Side-chain substitutions in a minibinder for hydroxymyristoyl-ACP dehydratase

The target was a hydroxymyristoyl-ACP dehydratase from Myxococcota, represented by this sequence: MHSLLKNLPHEGPMLFLDDVEEVSWSTIRTRTTFGPDFLMVHEGAVSPLVVLELFAQSAAALMAHRQAKTDRPDVSGFLLGARKLDVHVDAFAVGDVVRTEAEEKWGAGALAQFDCRCFLGDRLVAEGAINVAAGSL

The starting design was a 72-residue minibinder: RPSFITLASLVYKMIKRGKTLTRKEIKKLIKKLMKEYGMEIDEEEIELSLKYIVEFHKTASENLGIKYEAKQ

The predicted pose of the binder on its target:
Amino acid sequence: MHSLLKNLPHEGPMLFLDDVEEVSWSTIRTRTTFGPDFLMVHEGAVSPLVVLELFAQSAAALMAHRQAKTDRPDVSGFLLGARKLDVHVDAFAVGDVVRTEAEEKWGAGALAQFDCRCFLGDRLVAEGAINVAAGSL
Amino acid sequence: RPSFITLASLVYKMIKRGKTLTRKEIKKLIKKLMKEYGMEIDEEEIELSLKYIVEFHKTASENLGIKYEAKQ
Repeated sequence: MHSLLKNLPHEGPMLFLDDVEEVSWSTIRTRTTFGPDFLMVHEGAVSPLVVLELFAQSAAALMAHRQAKTDRPDVSGFLLGARKLDVHVDAFAVGDVVRTEAEEKWGAGALAQFDCRCFLGDRLVAEGAINVAAGSL
Repeated sequence: RPSFITLASLVYKMIKRGKTLTRKEIKKLIKKLMKEYGMEIDEEEIELSLKYIVEFHKTASENLGIKYEAKQ
């Protein structure tokens, strides 16, 4: 498991990211396997709305990566809402492996916006945008 | 150290403590956090996030074996 994921505040079953495959200053790509014990499995399938959490946790990992590279005081952030979501599957199956890409498009003060995509193999299965607010919890 | 948490993770912590939230309580929480962080309140964005969090609350509670009573 990539060390960046160990720095996230998510408890074991709530950490949806299995690995970070690539990370740069403004982009990240993560991987998730929907195993049989995945928290959001229901009747052998996973709702595609789960990608919002994959987007949010991927953005959180990118923000943690950037924070670790600075001498700034510690800053906590909060991933609140989706600006949009387009989904191109009805559900994910147990055993599916998805890759999530998040890119920060802009940030101003305590706010940032991320464009995100989710892939099943080479297939784009979801895309959207999320907002992140930084501040103390 | 820096910490970036998701709304679903906060709800997960509440589920683990045996607390259930109604749809209205979840919506109020989202609006409170958006206002606290100076985010523009957009009803369509709130409804999208709310749809996900309500589904998360139900499914996660069921899979953790925790009694669930969501009300509109």

All structures and outcomes described here were computed, and no affinity was measured. The site on the target comprised a strand around F78 to L85, a neighbouring strand around A133, a helix bearing L49 and E53, and loops around M14 and L39. The binder met it with a short N-terminal strand and three helices. Each variant was made by substitution in the best binder so far, termed the incumbent, and compared with it.

When F56L was applied to the starting design, binding was predicted to weaken. In the binder's third helix, F56 had rested against target M14, L39 and M40. Leucine kept the methionines but lost L39, suggesting that the smaller side chain filled this hydrophobic patch less well. The starting design remained the incumbent.

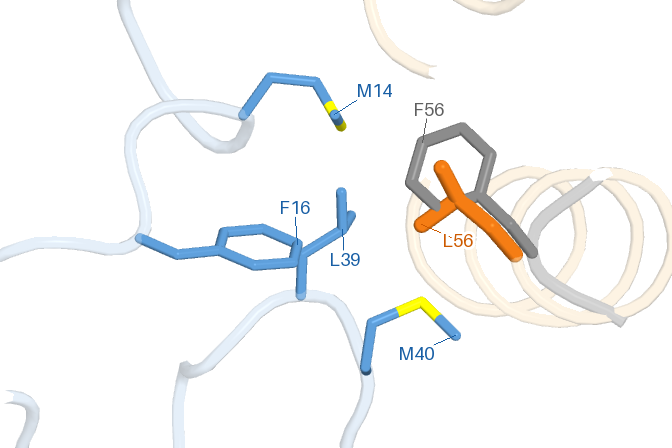
F56L beside target M14, F16, L39 and M40, with the old side chain in gray, the new one in orange and target residues in blue. Throughout, dashed lines are the polar contacts of just the one model drawn; the description keeps to bonds found in a majority of the models.

The R1K change left predicted affinity about the same. The binder's terminal arginine had only grazed target K6 and N7, and lysine found no lasting partner, so little was at stake. The substitution was not kept.

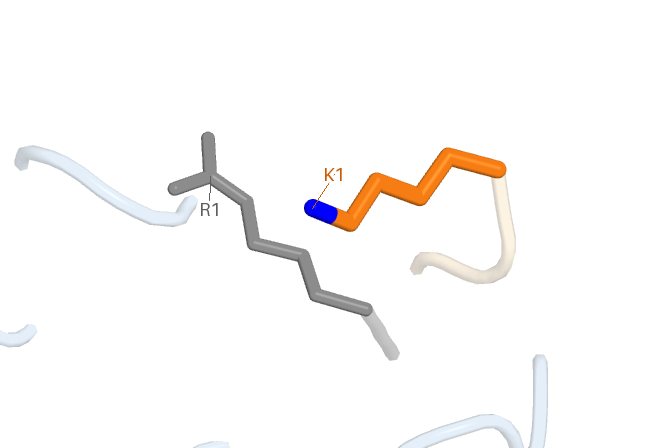
R1K, with the old binder laid onto the new pose and no target residue near enough to draw.

The binder with Y37T was computed to be comparable to the incumbent. From the second helix, tyrosine had lain against target F78, A133 and A134, whereas threonine touched L80 and A133. This sheet surface apparently accepted a smaller side chain, but Y37 stayed.

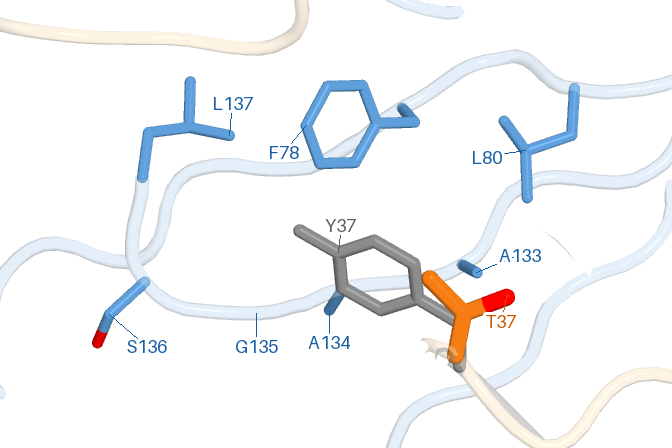
Y37T near target F78, L80, A133 and A134.

With T6A and A8M applied together, modelled binding weakened sharply. Binder T6, in the loop after the strand, had hydrogen-bonded to target E53 and touched A56 and L79. Alanine, lacking a hydroxyl, held none of these, and the binder strand lost backbone bonds to target G77 and L79. Position 8 in the first helix only brushed target M14 and E53 with either residue. Loss of the threonine was the likelier cause, although the pair did not isolate it, and both were discarded.

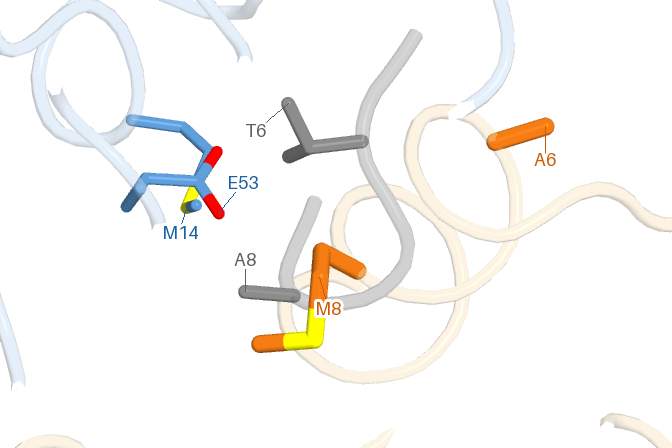
T6A and A8M near target M14 and E53, with the old binder laid onto the new pose.

N63K, late in the third helix, had little effect on predicted affinity. Asparagine had hydrogen-bonded to the backbone of target L39 and V41. Lysine kept the V41 bond and lay against L39, apparently an adequate exchange, but was not adopted.

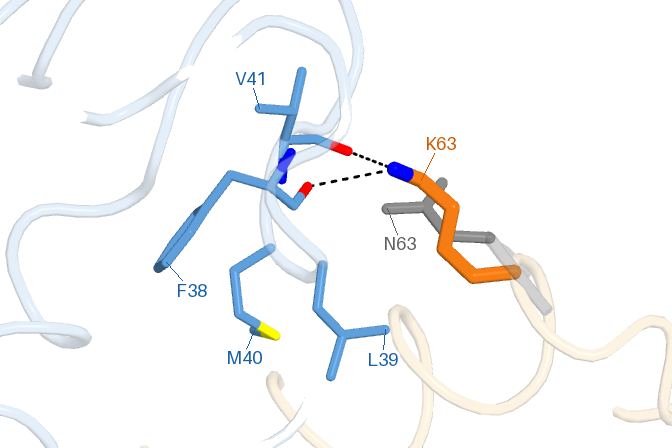
N63K beside target F38, L39, M40 and V41.

S49N gave a binder predicted to be stronger than the incumbent. Serine in the third helix had hydrogen-bonded to the backbone of target A82, and asparagine preserved that bond while also packing against the residue. The longer polar side chain plausibly fitted the strand edge more closely. Nearby contacts shifted too: binder F4 moved from target S76 and G77 to F78, binder I5 now paired with the backbone of F78 and L80, and binder M39 gained target L79 and V132. This variant became the incumbent.

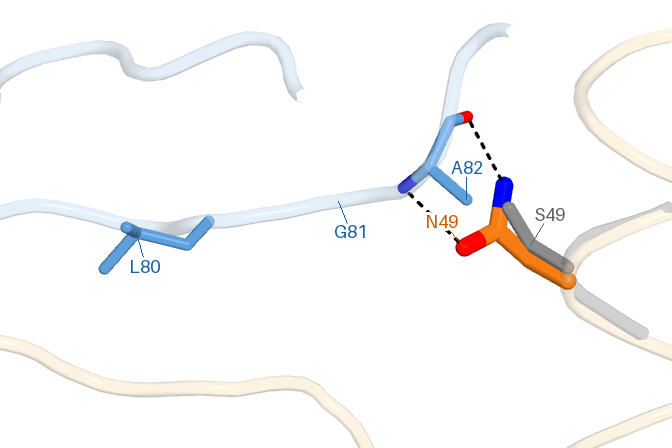
S49N beside target L80, G81 and A82.

When F56M and E62Q were combined, binding was expected to weaken. Methionine, like leucine before it, retained target M14 and M40 but missed L39. Position 62, in the same helix, scarcely reached target H42 as either acid or amide. Loss of the ring was therefore the more plausible explanation, and neither change was retained.

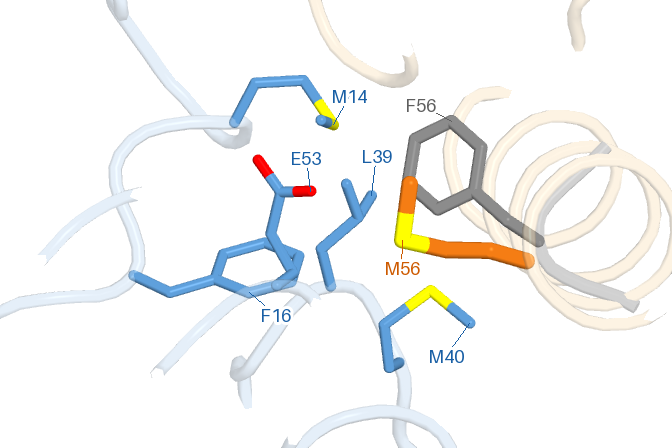
F56M among target M14, F16, L39, M40 and E53.

The A60L change in the third helix left computed affinity essentially unaltered. Alanine already touched target L39, and leucine reached no new partner. Binder F56 lost its own contact with L39, a sign that this contact alone did not decide the outcome. Alanine was kept.

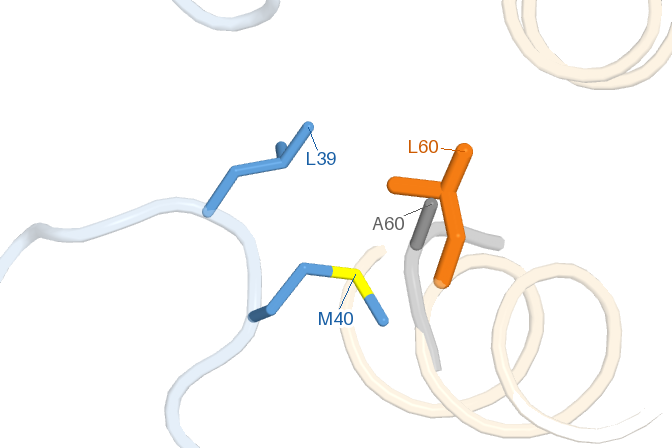
A60L beside target L39 and M40.

The binder carrying N49F and N63W was predicted to be far weaker than the incumbent. Phenylalanine touched target L79 but could not hydrogen-bond to the A82 backbone. Tryptophan lay against target P13 and L39 and bonded to the backbone of D37, giving up the bonds to L39 and V41. Bulky rings seemed poor replacements for these small polar groups, though their separate costs were unknown. Both asparagines stayed.

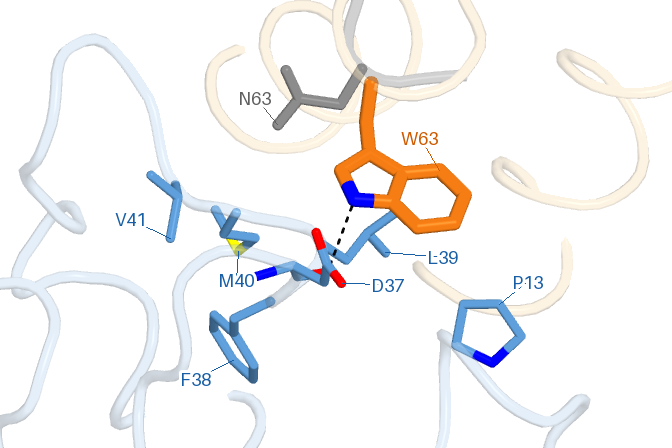
N63W near target P13, D37, L39 and V41.

Applying Y12E with K51I greatly weakened modelled binding. In the first helix, Y12 had covered target E11, M14 and L39. Glutamate kept only the packing on M14 and brought a negative charge close to E11, where repulsion was likely. In the third helix, isoleucine largely lost the contact that lysine had made with target L49. Either change could have contributed, and the pair was dropped.

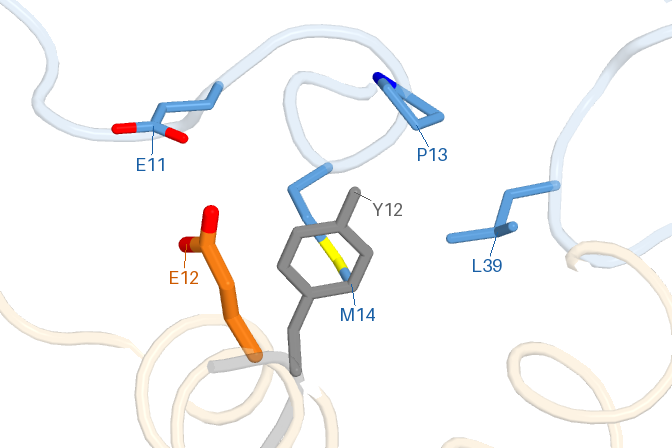
Y12E near target E11, P13, M14 and L39.

F56L, now made in the incumbent containing N49, again decreased predicted affinity. Leucine touched target F16 and E53 as well as M14 and M40, but lost L39, as did binder Y12. The additional neighbours evidently did not replace the fit of the aromatic ring, and F56 remained.

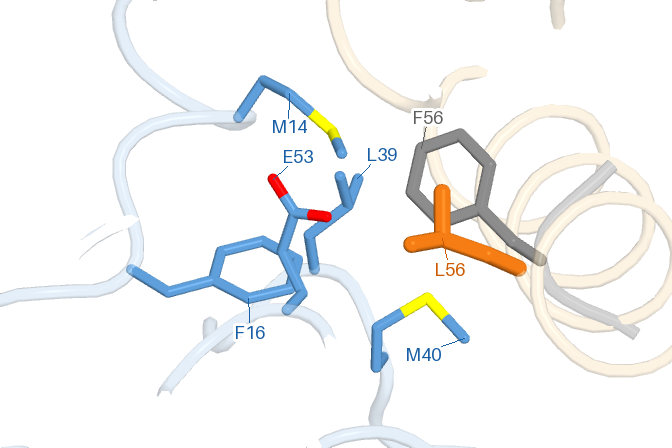
F56L among target M14, F16, L39, M40 and E53.

With S9Q and L10Y in its first helix, the binder was computed to be on a par with the incumbent. Serine had hardly touched target H10 and M14, whereas glutamine packed against H10 and hydrogen-bonded to the P9 backbone. Tyrosine reached target L79, where leucine had lacked a stable partner. The contacts did not explain why these additions brought no gain, and neither was kept.

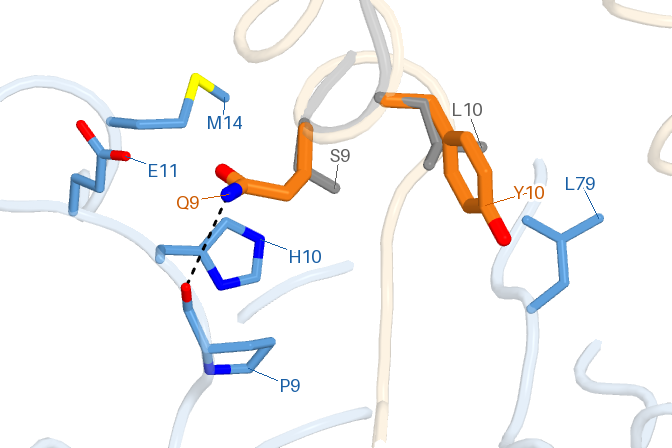
S9Q and L10Y near target P9, H10, M14 and L79.

When P2V and I5V were introduced, binding was expected to persist largely unchanged. Valine in the N-terminal loop kept proline's contact with target F78 but lost V75. At position 5, the backbone bonds to target F78 and L80 survived, as was reasonable for an exchange between two β-branched residues suited to strands. The incumbent stood.

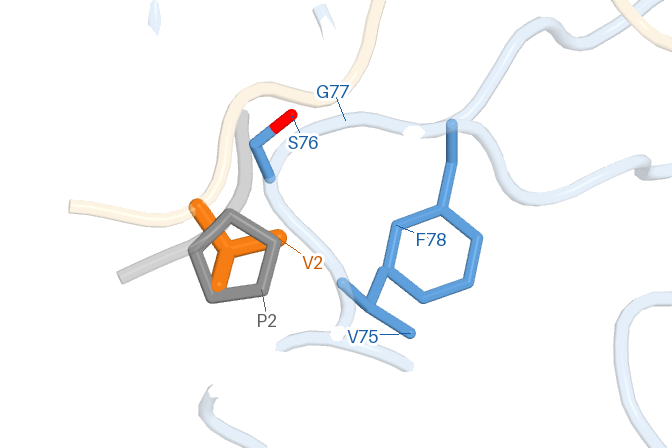
P2V beside target V75, S76, G77 and F78.

P2V alone likewise made no clear difference to predicted affinity and was set aside. It again kept target F78 and lost V75, suggesting that the V75 contact was dispensable and that I5V had also been roughly neutral.

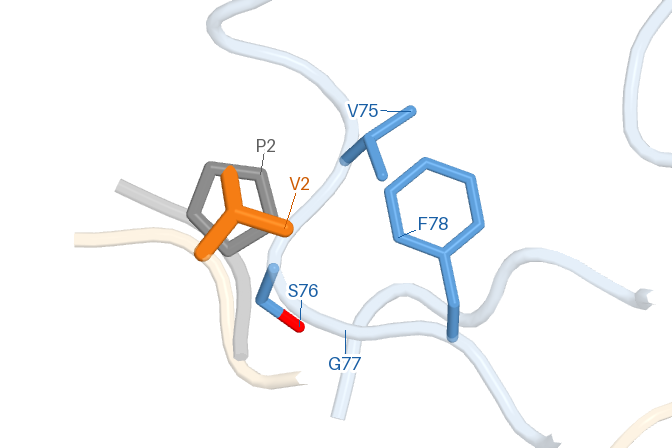
P2V as a single substitution, near target V75 and F78.

The binder with M34R and Y52M was predicted to be weaker than the incumbent. Position 34 in the second helix stayed marginal, brushing target L79 before and L80 and A82 afterwards. In the third helix, methionine touched the same target residues as tyrosine, namely L49, L52 and E53. The partners alone therefore offered no explanation, although a flexible chain might have covered them less well than a flat ring. Both changes were rejected.

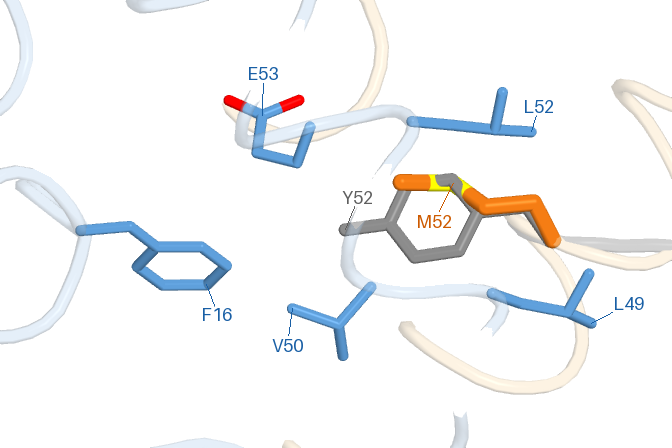
Y52M among target F16, L49, V50, L52 and E53.

When Y12H was applied alone, modelled binding weakened severely. Histidine kept target M14 but lost E11 and L39. Like glutamate, it was smaller and more polar than tyrosine, and its effect suggested that lost coverage of the target loops was costly even without an added negative charge. Y12 was retained.

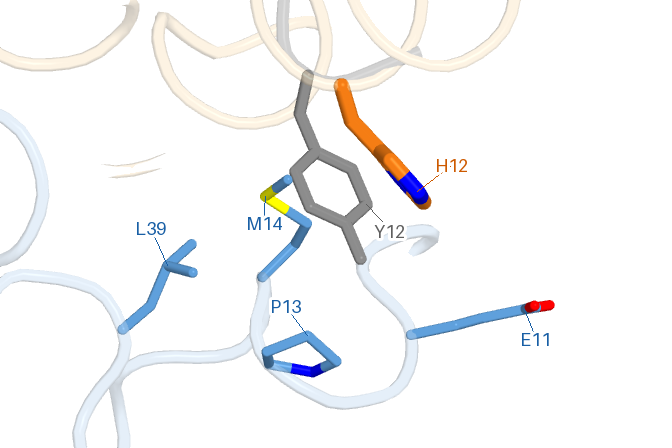
Y12H near target E11, P13, M14 and L39.

The T6Y change greatly decreased predicted affinity. Tyrosine lay against target A56, L79, L80 and G81, but gave up threonine's hydrogen bond and packing with E53. Alanine had lost the same bond, so the position appeared to need a hydroxyl held close to the binder backbone, which added bulk could not replace. T6 stayed.

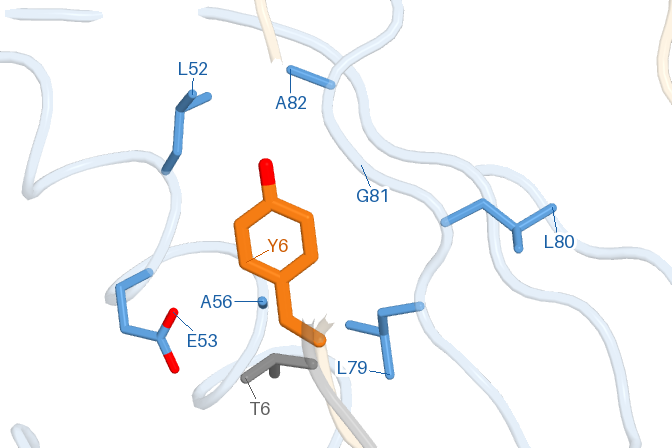
T6Y near target E53, A56, L79, L80 and G81.

L7A together with F56L produced a binder computed to be weaker than the incumbent. At the start of the first helix, L7 had only skimmed target L79 to G81, and alanine made a hydrogen bond through its backbone to E53. L56 touched target F16 and M40 but lost M14 and L39. Since F56L was unfavorable by itself, no cost could be assigned to L7A. Neither was carried forward.

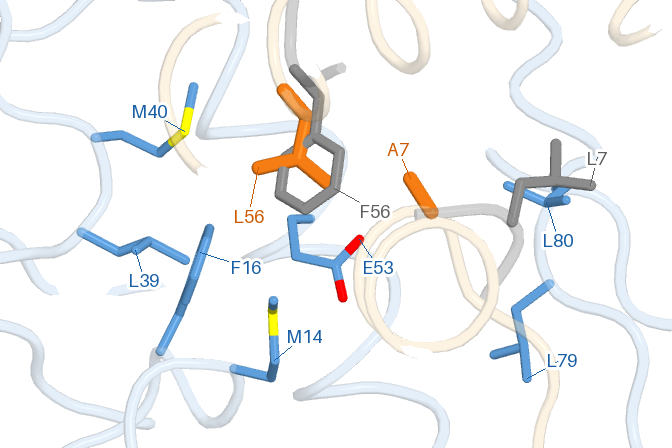
F56L and L7A near target M14, F16, L39, M40, E53, L79 and L80.

When S9L and Y52W were applied together, binding was predicted to strengthen. Leucine packed against target P9 and H10, a loop that serine had hardly reached. Tryptophan kept tyrosine's contacts with target L49, L52 and E53 and extended to M40 and V50, plausibly covering more hydrophobic surface with its larger ring system. Binder T6 also gained a hydrogen bond to target H10, while binder Y12 exchanged target E11 for P13. Neither substitution was tested alone, so the gain belonged to the pair, and both were adopted.

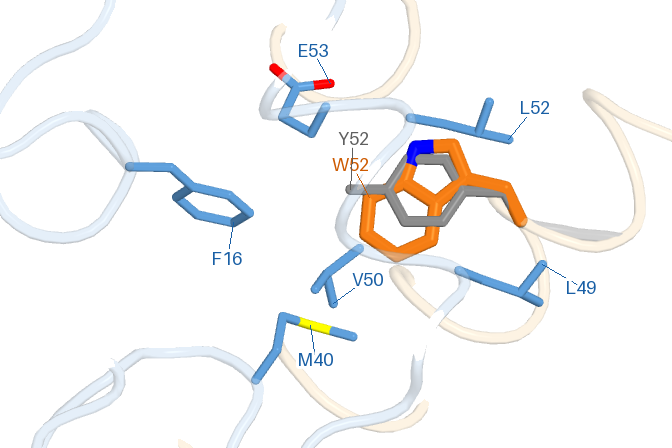
Y52W among target F16, M40, L49, V50, L52 and E53.

The best design overall thus carried S9L, S49N and Y52W. It had a confidently modelled interface and was predicted to bind far better than the starting design. Its sequence was: RPSFITLALLVYKMIKRGKTLTRKEIKKLIKKLMKEYGMEIDEEEIELNLKWIVEFHKTASENLGIKYEAKQ

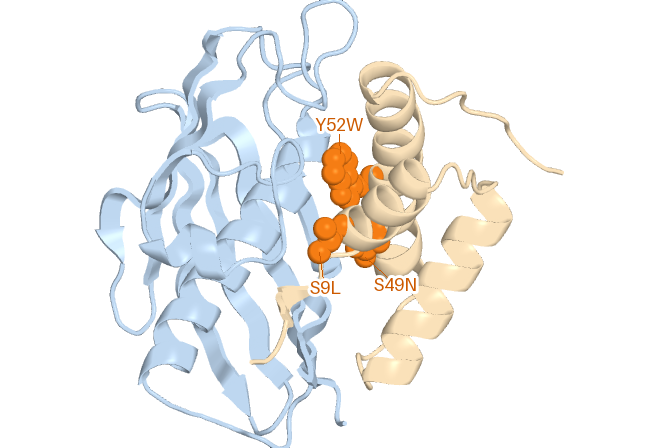
The final complex, with the target in pale blue, the binder in pale orange and side chains differing from the start as orange spheres.

Taken together, the predictions favored a binder with large aromatic side chains over the target's hydrophobic patches. Binder Y12 and F56 covered the loops around target M14 and L39, with F56 also reaching M40, while binder W52 spanned target M40 and the helix from L49 to E53. W52 was favored in company with binder L9 against target P9 and H10. Compact polar residues suited the intervening sites, with binder T6 bonding to target E53 and binder N49 to the backbone of target A82. Backbone pairing of binder S3 and I5 with the target strand, packing by binder F4, M39 and L48, and a salt bridge from binder E45 to target R83 completed the core of the model, although their necessity was not tested.

The predictions argued against smaller or non-aromatic residues at binder positions 12 and 56, and against losing the short hydroxyl-bearing side chain at position 6. On the less certain evidence of paired changes, they also disfavored an acid near target E11, methionine at binder position 52, and bulky rings at binder positions 49 and 63 together. Binder positions 1, 2, 37, 60 and 63 each tolerated a substitution without benefit. What the models favored was a side chain matched to its site in shape and chemistry, since merely adding neighbours often brought no predicted gain.